# Designing a minibinder against an SRPBCC family protein

The target is an SRPBCC family protein from Micromonosporaceae.

Target sequence: MLSSDSFSYTVQARCARAEAVALLSDLTRQGELHPLIVRVRQLPPRPGALASYAITDRLALGPLHFPVTYQADVLVANEDEVVTVARQQPATTVRNHTRLRDEPGGVVRIDVEITLSAPAPLFGYAFRQARAAHLGLASRLGATLEGHAD

Starting binder: DDDDDSDADSEVMTLEAYDDDDDKVVRIEIDFSNYGEDDLDDIRDDLKSKFEDSGFEPSDEAVGALFHLLFNIASQ

Here is the predicted structure of the unmutated complex.
């Protein structure tokens, strides 16, 4: 049995809107935002996708390392929005719907809606982890767009 | 035609660990179809037990990190 719910957040950054779209829609750049990613491989696009990727994260625990690979699709990418869907065992999907608009002073407002679907026993924990991870990601995204990631 | 670990609809999660020589030294499977909504602690205990059966004695922090790995996609 799967459960599903959504949460939203906003990022504002002084940057070109096209640069924000480029970062968000090119998943080979995900390592700029996600420290566990060790490899992103572009795949032939799945039906309905503009681009498809296999992403490998790696967790090191003492002498051991644990790689996990999941798949992600970019479904929409234009000046107004980016939509991605990532899928991983066990039966877990994350839909990221990001909308962008210009604000005064060369600022871009980025509104992110995350929809998580996961098996019911995992959902409450996974949803809390997703919200916490995206709060940290929101800060990193803003800094990266403004050239602060170094 | 379905030996691909990318079967995201499976309620089974496989965790594999490799040593510094990239040799596979641990393989753990958890079938989440066996659990209900209130069974999170049982899932965590199952993960710990299976890790211990592979010859490792993980700290509580290590078990927590492995449990978080099940949800690494959540940051996407």
């Amino acid at each position: 049995m799967l459960s599903s719910d959504s949460f939203s957040y906003t990022v504002q950054a002084r940057c070109a809107r096209a640069e924000a779209v480029a970062l968000l829609s090119d998943l080979t750049r995900q390592g700029e935002l996600h420290p566990l990613i060790v490899r992103v491989r572009q795949l032939p696009p799945r039906p309905g996708a503009l681009a498809s990727y296999a992403i490998t994260d790696r967790l090191a625990l003492g002498p051991l390392h644990f790689p996990v690979t999941y798949q992600a699709d970019v479904l929409v990418a234009n000046e107004d929005e980016v939509v991605t869907v990532a899928r991983q065992q066990p039966a877990t999907t994350v839909r990221n719907h990001t909308r962008l608009r210009d604000e005064p002073g060369g600022v871009v407002r980025i509104d992110v809606e995350i929809t998580l679907s996961a098996p019911a026993p995992l959902f409450g924990y996974a949803f809390r982890q997703a919200r916490a991870a995206h709060l940290g990601l929101a800060s990193r995204l803003g800094a990266t767009l403004e050239g602060h990631a170094d | 035609d379905d030996d691909d670990d990318s079967d995201a609809d499976s309620e089974v999660m496989t965790l594999e660990a490799y040593d510094d020589d990239d040799d596979k030294v641990v393989r753990i499977e958890i079938d989440f179809s066996n659990y209900g909504e209130d069974d999170l602690d049982d899932i965590r205990d199952d993960l710990k037990s299976k890790f211990e059966d592979s010859g490792f004695e993980p700290s509580d922090e290590a078990v927590g990190a492995l449990f978080h790995l099940l949800f690494n996609i959540a940051s996407q």

All structures here are modelled, and the effect of each sequence change is inferred from those predictions rather than measured.

## The binder's helices

The first variant is R44H, in helix 1, where the arginine only grazes target Y125. Predicted affinity is essentially unchanged, and the starting design remains the current lead. The histidine makes no lasting contact, suggesting that this position contributes little.

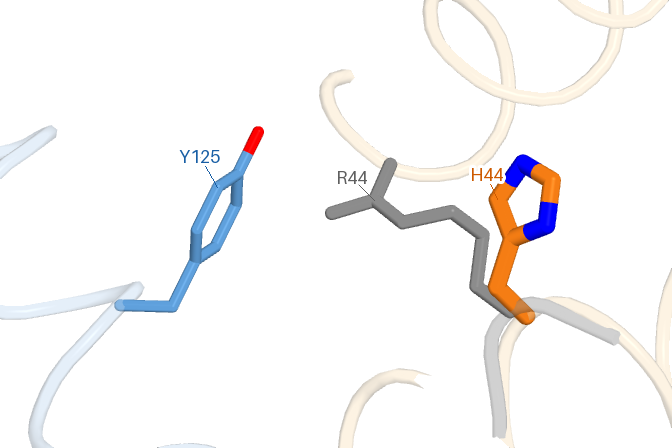
R44H beside target Y125, with the old side chain in gray, the new one in orange and target residues in blue. In every panel, a dashed line is a polar contact in that particular model; the description keeps to bonds found in a majority of the models.

In A17R/L40I/L66A, the original A17 in strand 1 touches target L64 and F66, L40 in helix 1 touches target Y125, and L66 in helix 2 touches target L61 and F66. Computed binding goes down, and the variant is dropped. It cannot be placed reliably on the target, so its contacts offer no explanation.

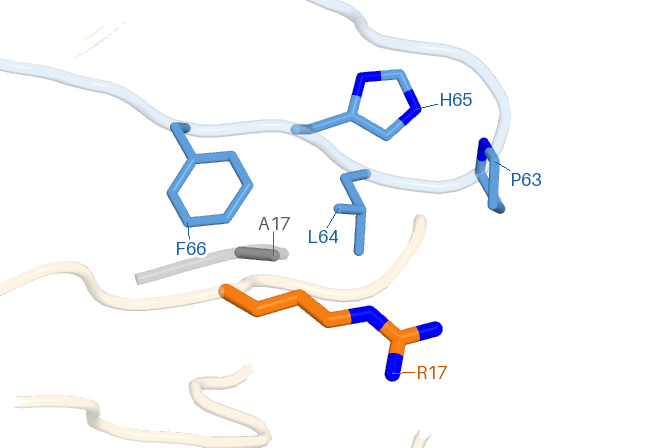
A17R with target P63, L64, H65 and F66.

L70F alters a helix 2 leucine whose backbone hydrogen-bonds to target Q88. Predicted affinity increases sharply, making this the current lead. The phenylalanine reaches target L122, while binder L69 now bonds to Q88. The larger ring probably fills nonpolar space that leucine leaves open.

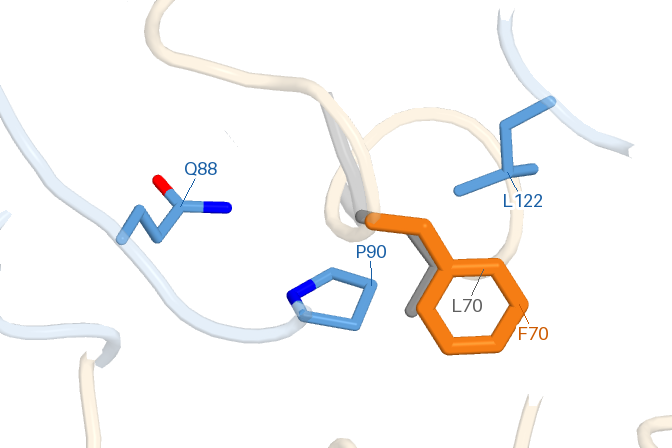
L70F with target Q88, P90 and L122.

## Strand 1 and the C-terminal loop

M13L/F56Y/A74P changes three binder residues. M13 in strand 1 lies against target V68, Q89 and P90, and the loop residue F56 meets target L64. A74, in the C-terminal loop, touches target L116 and makes a backbone hydrogen bond to target H134. The variant comes out far behind in the prediction and is discarded. The leucine misses V68, the tyrosine keeps L64, and the proline trades its predecessor's contacts for target Y70. Either the shorter reach at 13 or the rigid proline could be responsible.

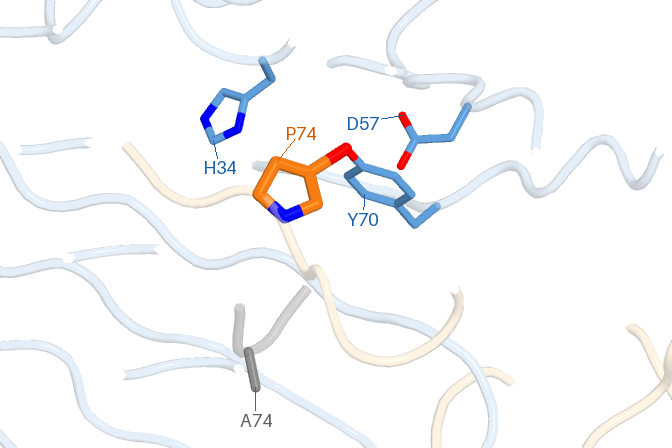
A74P with target H34, D57 and Y70, the old binder overlaid on the new pose.

E16R reverses the charge of a strand 1 residue that brushes target H65, F66 and P67. The predicted effect is neutral, so the current lead stays. Arginine is just as peripheral, and charge seems to matter little here.

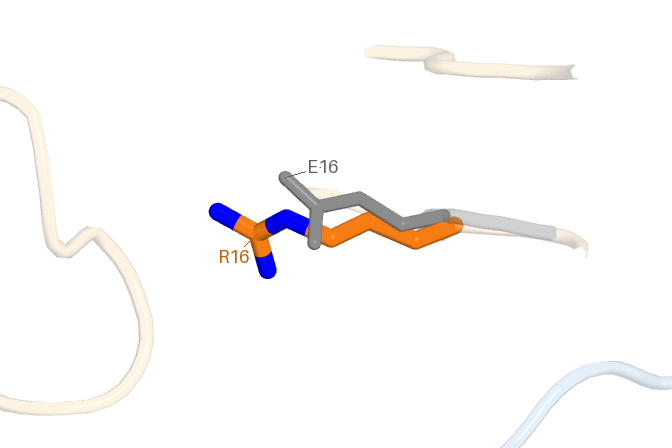
E16R, with no target residue close enough to be drawn.

E16Q/A17G/A74P combines that peripheral site with A17, against target L64 and F66, and A74, at target L116 and H134. Computed binding falls steeply, and nothing is kept. Glutamine stays marginal, glycine gives up the alanine's packing, and proline again moves to target Y70. The recurrence casts suspicion on A74P without isolating it.

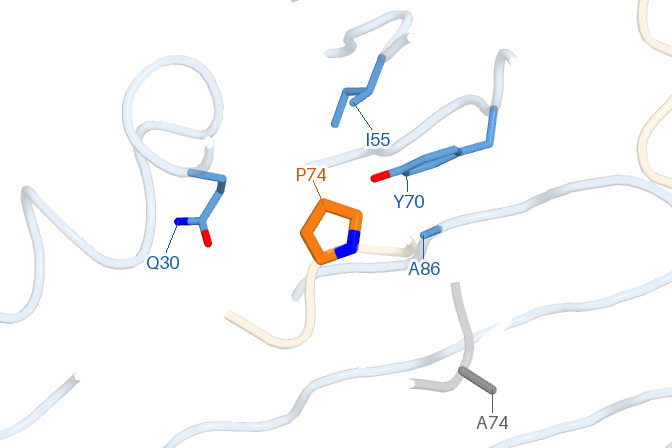
A74P with target Q30, I55, Y70 and A86, the old binder overlaid on the new pose.

In D5N/L40F/A74N, D5 in the N-terminal loop skims target Q71, L40 rests on target Y125, and A74 meets target L116 and H134. This variant underperforms badly in silico and is set aside. N5 makes no lasting contact and F40 retains Y125. N74 touches target A130 and H134 but lacks the backbone hydrogen bond. A polar amide may suit this site poorly, though the other replacements could share the blame.

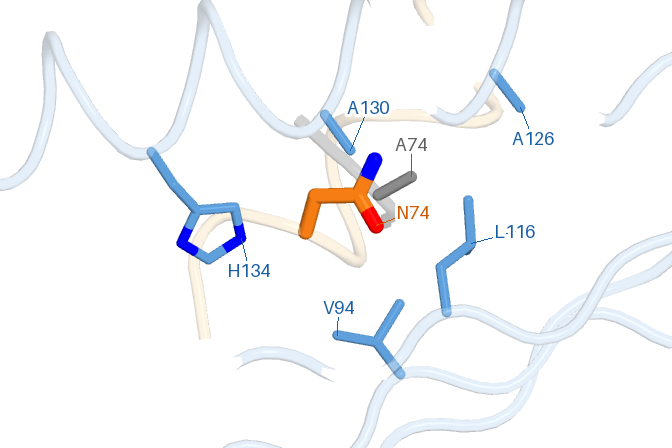
A74N with target V94, L116, A126, A130 and H134.

## Helix 2 and the surrounding interface

F70Y adds a hydroxyl to the binder ring that touches target L122. The predicted effect is strongly negative, so phenylalanine stays. The tyrosine lies against target Q89 and P90 instead, with a backbone hydrogen bond to Q88, and binder M13 loses target V68 and Q89. The hydroxyl is probably hard to accommodate in this close, largely nonpolar space.

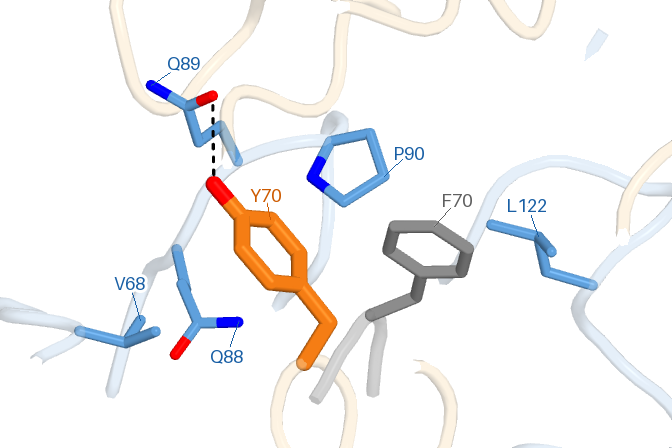
F70Y with target V68, Q88, Q89, P90 and L122.

V12Y/L15F/A62I enlarges three side chains. In strand 1, V12 grazes target Q89 and P90, and L15 grazes target F66 and V68. In helix 2, A62 sits against target L61. Predicted affinity decreases greatly, and the variant is dropped. Y12 remains marginal, F15 has no stable contact, and I62 only brushes L61. The added bulk brings no closer fit at these positions.

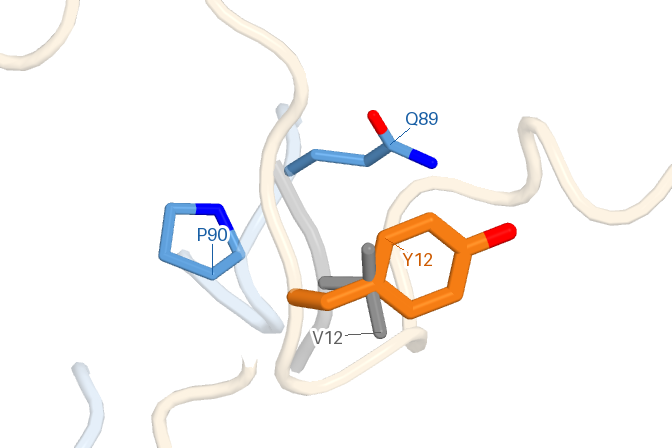
V12Y with target Q89 and P90.

A17K/H68Q/S75T replaces the alanine beside target L64 and F66, a helix 2 histidine lightly touching target Q129, and a loop serine skimming target Q129, A130, A133 and H134. It finishes far behind the current lead in the prediction and is discarded. No dependable binding pose emerges. As with A17R, a long, charged side chain may fit this greasy patch badly, but neither replacement is tested alone.

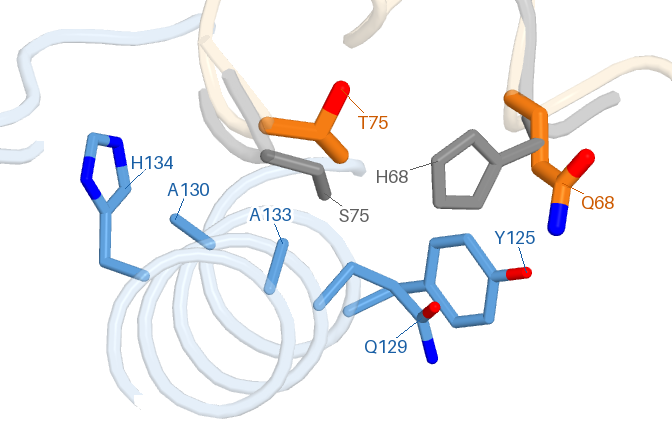
S75T and H68Q with target Y125, Q129, A130, A133 and H134.

E11M/F56Y/N72L involves three loop positions. E11 lightly touches target M1, P90, A91 and P119, F56 meets target L64, and N72 hydrogen-bonds to target D57. Computed binding goes up, and all three replacements enter the current lead. M11 settles against P119 and Y56 keeps L64. L72 contacts target D57, V68 and Y70, and its backbone bonds to target Q88. Broader nonpolar packing at 11 and 72 plausibly outweighs the lost bond to D57.

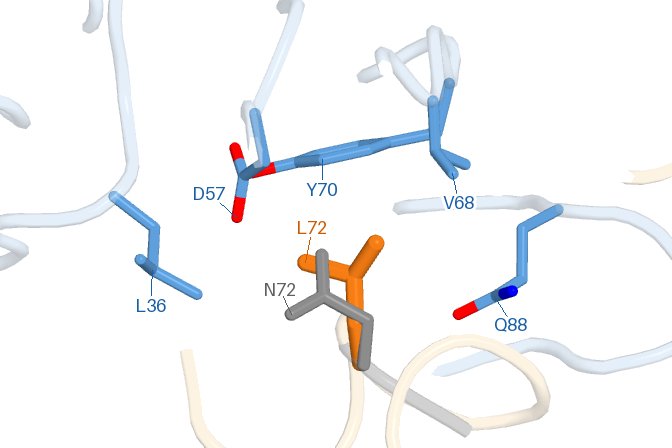
N72L with target L36, D57, V68, Y70 and Q88.

In S6D/A17G/Y56F, S6 in the N-terminal loop brushes target Q89, A17 touches target F66, and Y56 touches target L64. Predicted affinity holds about level, leaving the current lead in place. D6 and G17 make only glancing contacts, and F56 retains L64. Unless effects cancel, glycine is tolerated at 17, and the hydroxyl at 56 contributes little to the preceding gain.

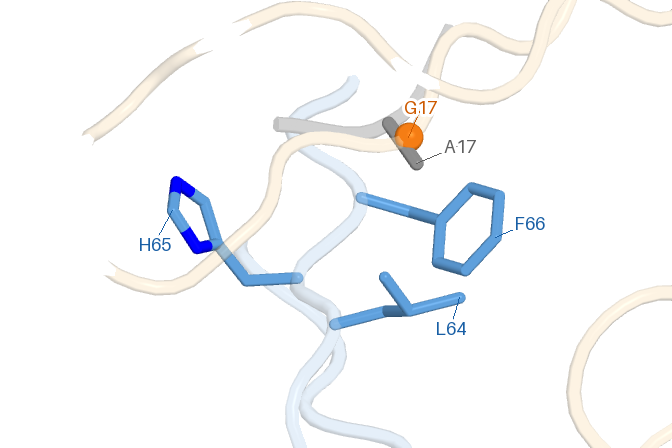
A17G with target L64, H65 and F66.

## The binder's loops

A74P now appears alone, replacing the alanine that touches target L116 and hydrogen-bonds to target H134. Computed binding goes down sharply, and proline is not adopted. The backbone bond survives this time, but the L116 contact disappears, and binder M13 and F51 lose packing elsewhere. Proline's restricted backbone probably disturbs how the binder seats, which could also explain the earlier losses with A74P.

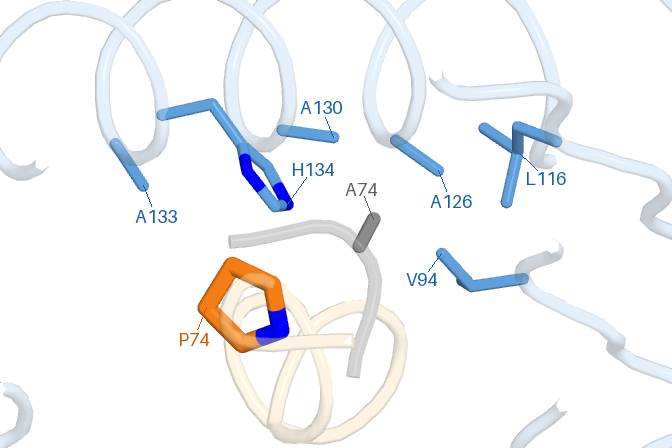
A74P with target V94, L116, A126, A130, A133 and H134.

D3Y/H68R/I73L changes two residues without lasting target contacts, D3 and H68, along with I73. This isoleucine nestles among target Y70, A86, R87, Q88, T92, T93 and V94, with a backbone bond to Q88. The predicted effect is large and negative, so the variant is dropped. Y3 and R68 merely graze the target. L73 keeps most contacts but misses T93, while neighbouring binder L72 loses target Y70. The pocket may prefer isoleucine's branching, although such small shifts do not settle the cause.

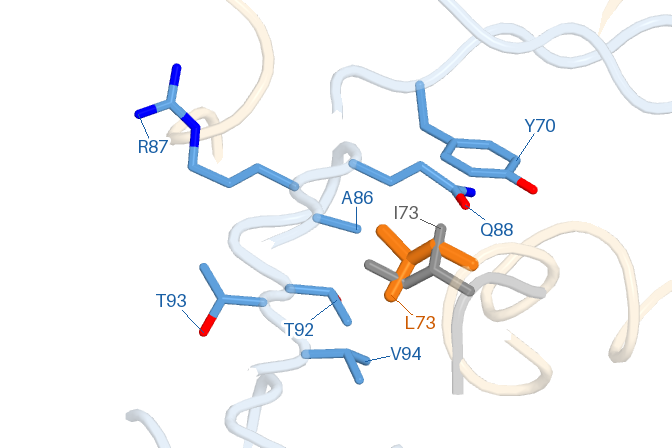
I73L with target Y70, A86, R87, Q88, T92, T93 and V94.

F32L/Y35N/Y56W alters three aromatic loop residues. F32 covers target P90, P119 and L122, Y35 lies on target P121, and Y56 meets target L64. The variant underperforms in silico and is not kept. L32 preserves its contacts and W56 adds target L61, but N35 leaves P121. Aromatic rings stack well on proline, so losing that pairing is a plausible cost.

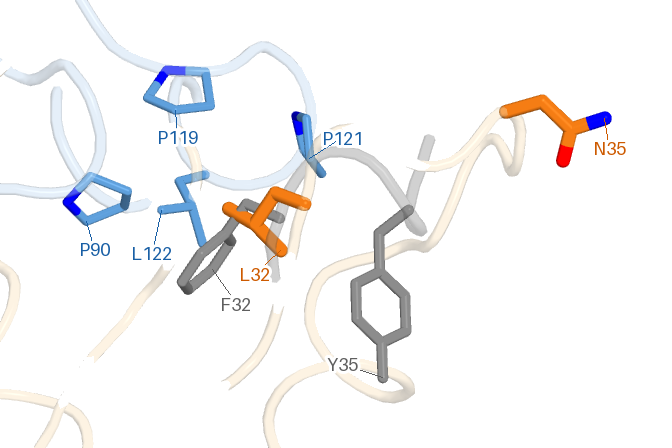
F32L and Y35N with target P90, P119, P121 and L122.

In D7E/L40V/F71K, the D7 backbone bonds to target Q89, L40 touches target Y125, and F71, just past helix 2, lies against target Y125, A126 and Q129. Predicted affinity drops steeply, and the current lead stands. All three new residues make only faint contacts. Shortening residue 40 and exchanging a ring for a charge at 71 probably strip away nonpolar cover from the target's helix.

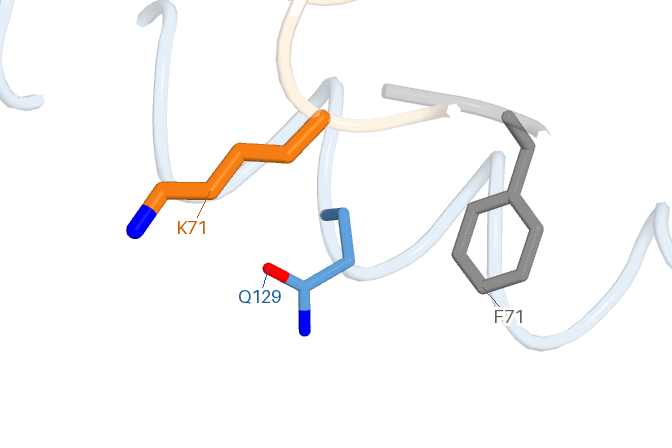
F71K with target Q129, the old binder overlaid on the new pose.

A8F/F32M/A74V starts from A8, which touches target R87 and Q88 and pairs its backbone with target A91. F32 covers target P90, P119 and L122, while A74 meets target L116 and H134. The variant comes out ahead in the prediction and becomes the current lead. F8 adds target Y70 and Q71, and M32 adds target P121. V74 exchanges L116 for target A126, Q129 and A130. The backbone bonds to A91 and H134 persist. Each replacement plausibly extends the packing, but none can be credited separately.

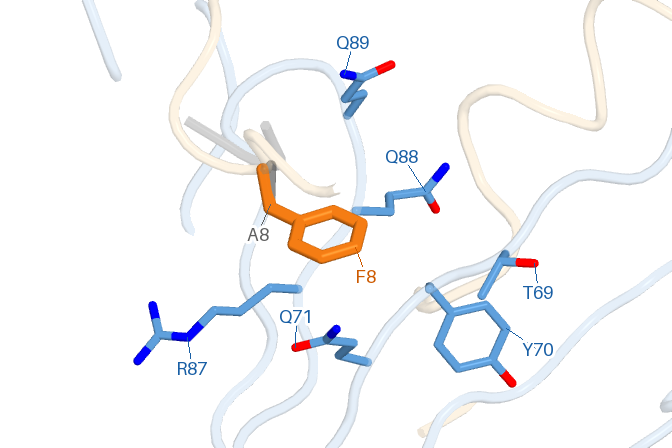
A8F with target T69, Y70, Q71, R87, Q88 and Q89.

L40I/I73G/V74P changes the leucine against target L122 and Y125, the isoleucine in the pocket around target Y70 and V94, and the valine against target A126, Q129 and A130. It falls far behind in the prediction and is discarded. The binder shifts position: I40 keeps only Y125, G73 just brushes target H34, and P74 has no lasting contact. An emptied pocket and a constrained backbone probably combine to unseat the loop.

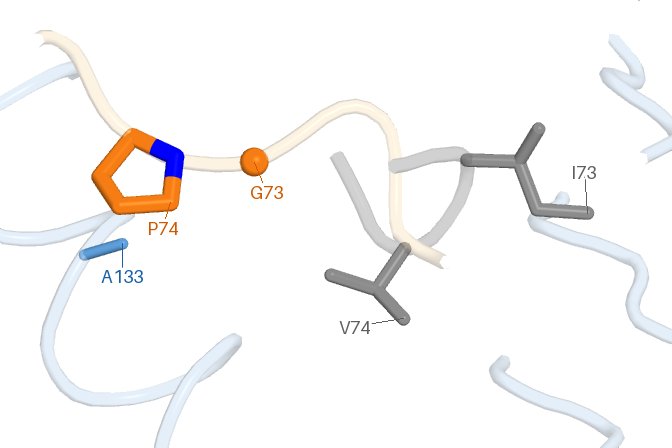
I73G and V74P with target A133, the old binder overlaid on the new pose.

## What the target wants from a binder

The best design carries A8F, E11M, F32M, F56Y, L70F, N72L and A74V. Its interface is modelled with confidence, and its predicted affinity is far above that of the start.

Final binder: DDDDDSDFDSMVMTLEAYDDDDDKVVRIEIDMSNYGEDDLDDIRDDLKSKFEDSGYEPSDEAVGALFHLFFLIVSQ

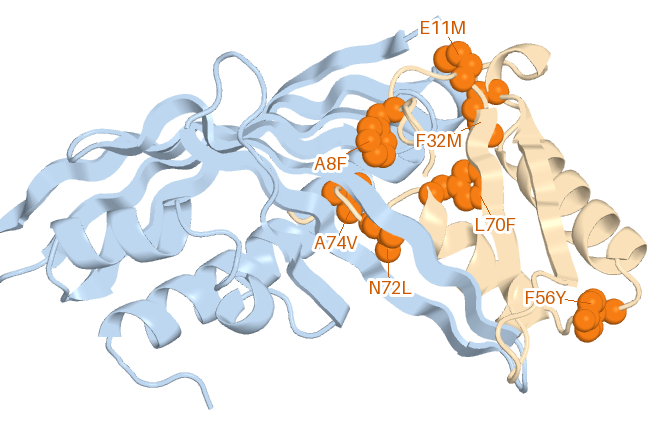
The final complex, with the target in pale blue, the binder in pale orange and side chains that differ from the start as orange spheres.

The predictions favor a closely fitted, nonpolar stretch at binder positions 70 to 74. Phenylalanine at 70, near target P90 and L122, has the clearest support, outperforming both leucine and tyrosine in silico. Evidence from combined replacements favors an aromatic ring at 71 against target Y125, leucine at 72 by target V68 and Y70, isoleucine in the pocket at 73, and a small nonpolar residue such as valine at 74.

Around this stretch, the favored design places binder F8 by target Y70 and Q71, and binder M11, M32, Y35 and L40 along the target surface from P119 to Y125. Backbone hydrogen bonds to target H65, Q88, A91 and H134 appear to hold these pieces in register. Binder positions 16 and 44 tolerate the changes tried, and either phenylalanine or tyrosine seems to serve at 56.

The predictions argue most directly against tyrosine at binder position 70 and proline at 74. With less certainty, they also disfavor long, charged residues at 17 or 71, glycine at 73, and loss of the aromatic ring at 35.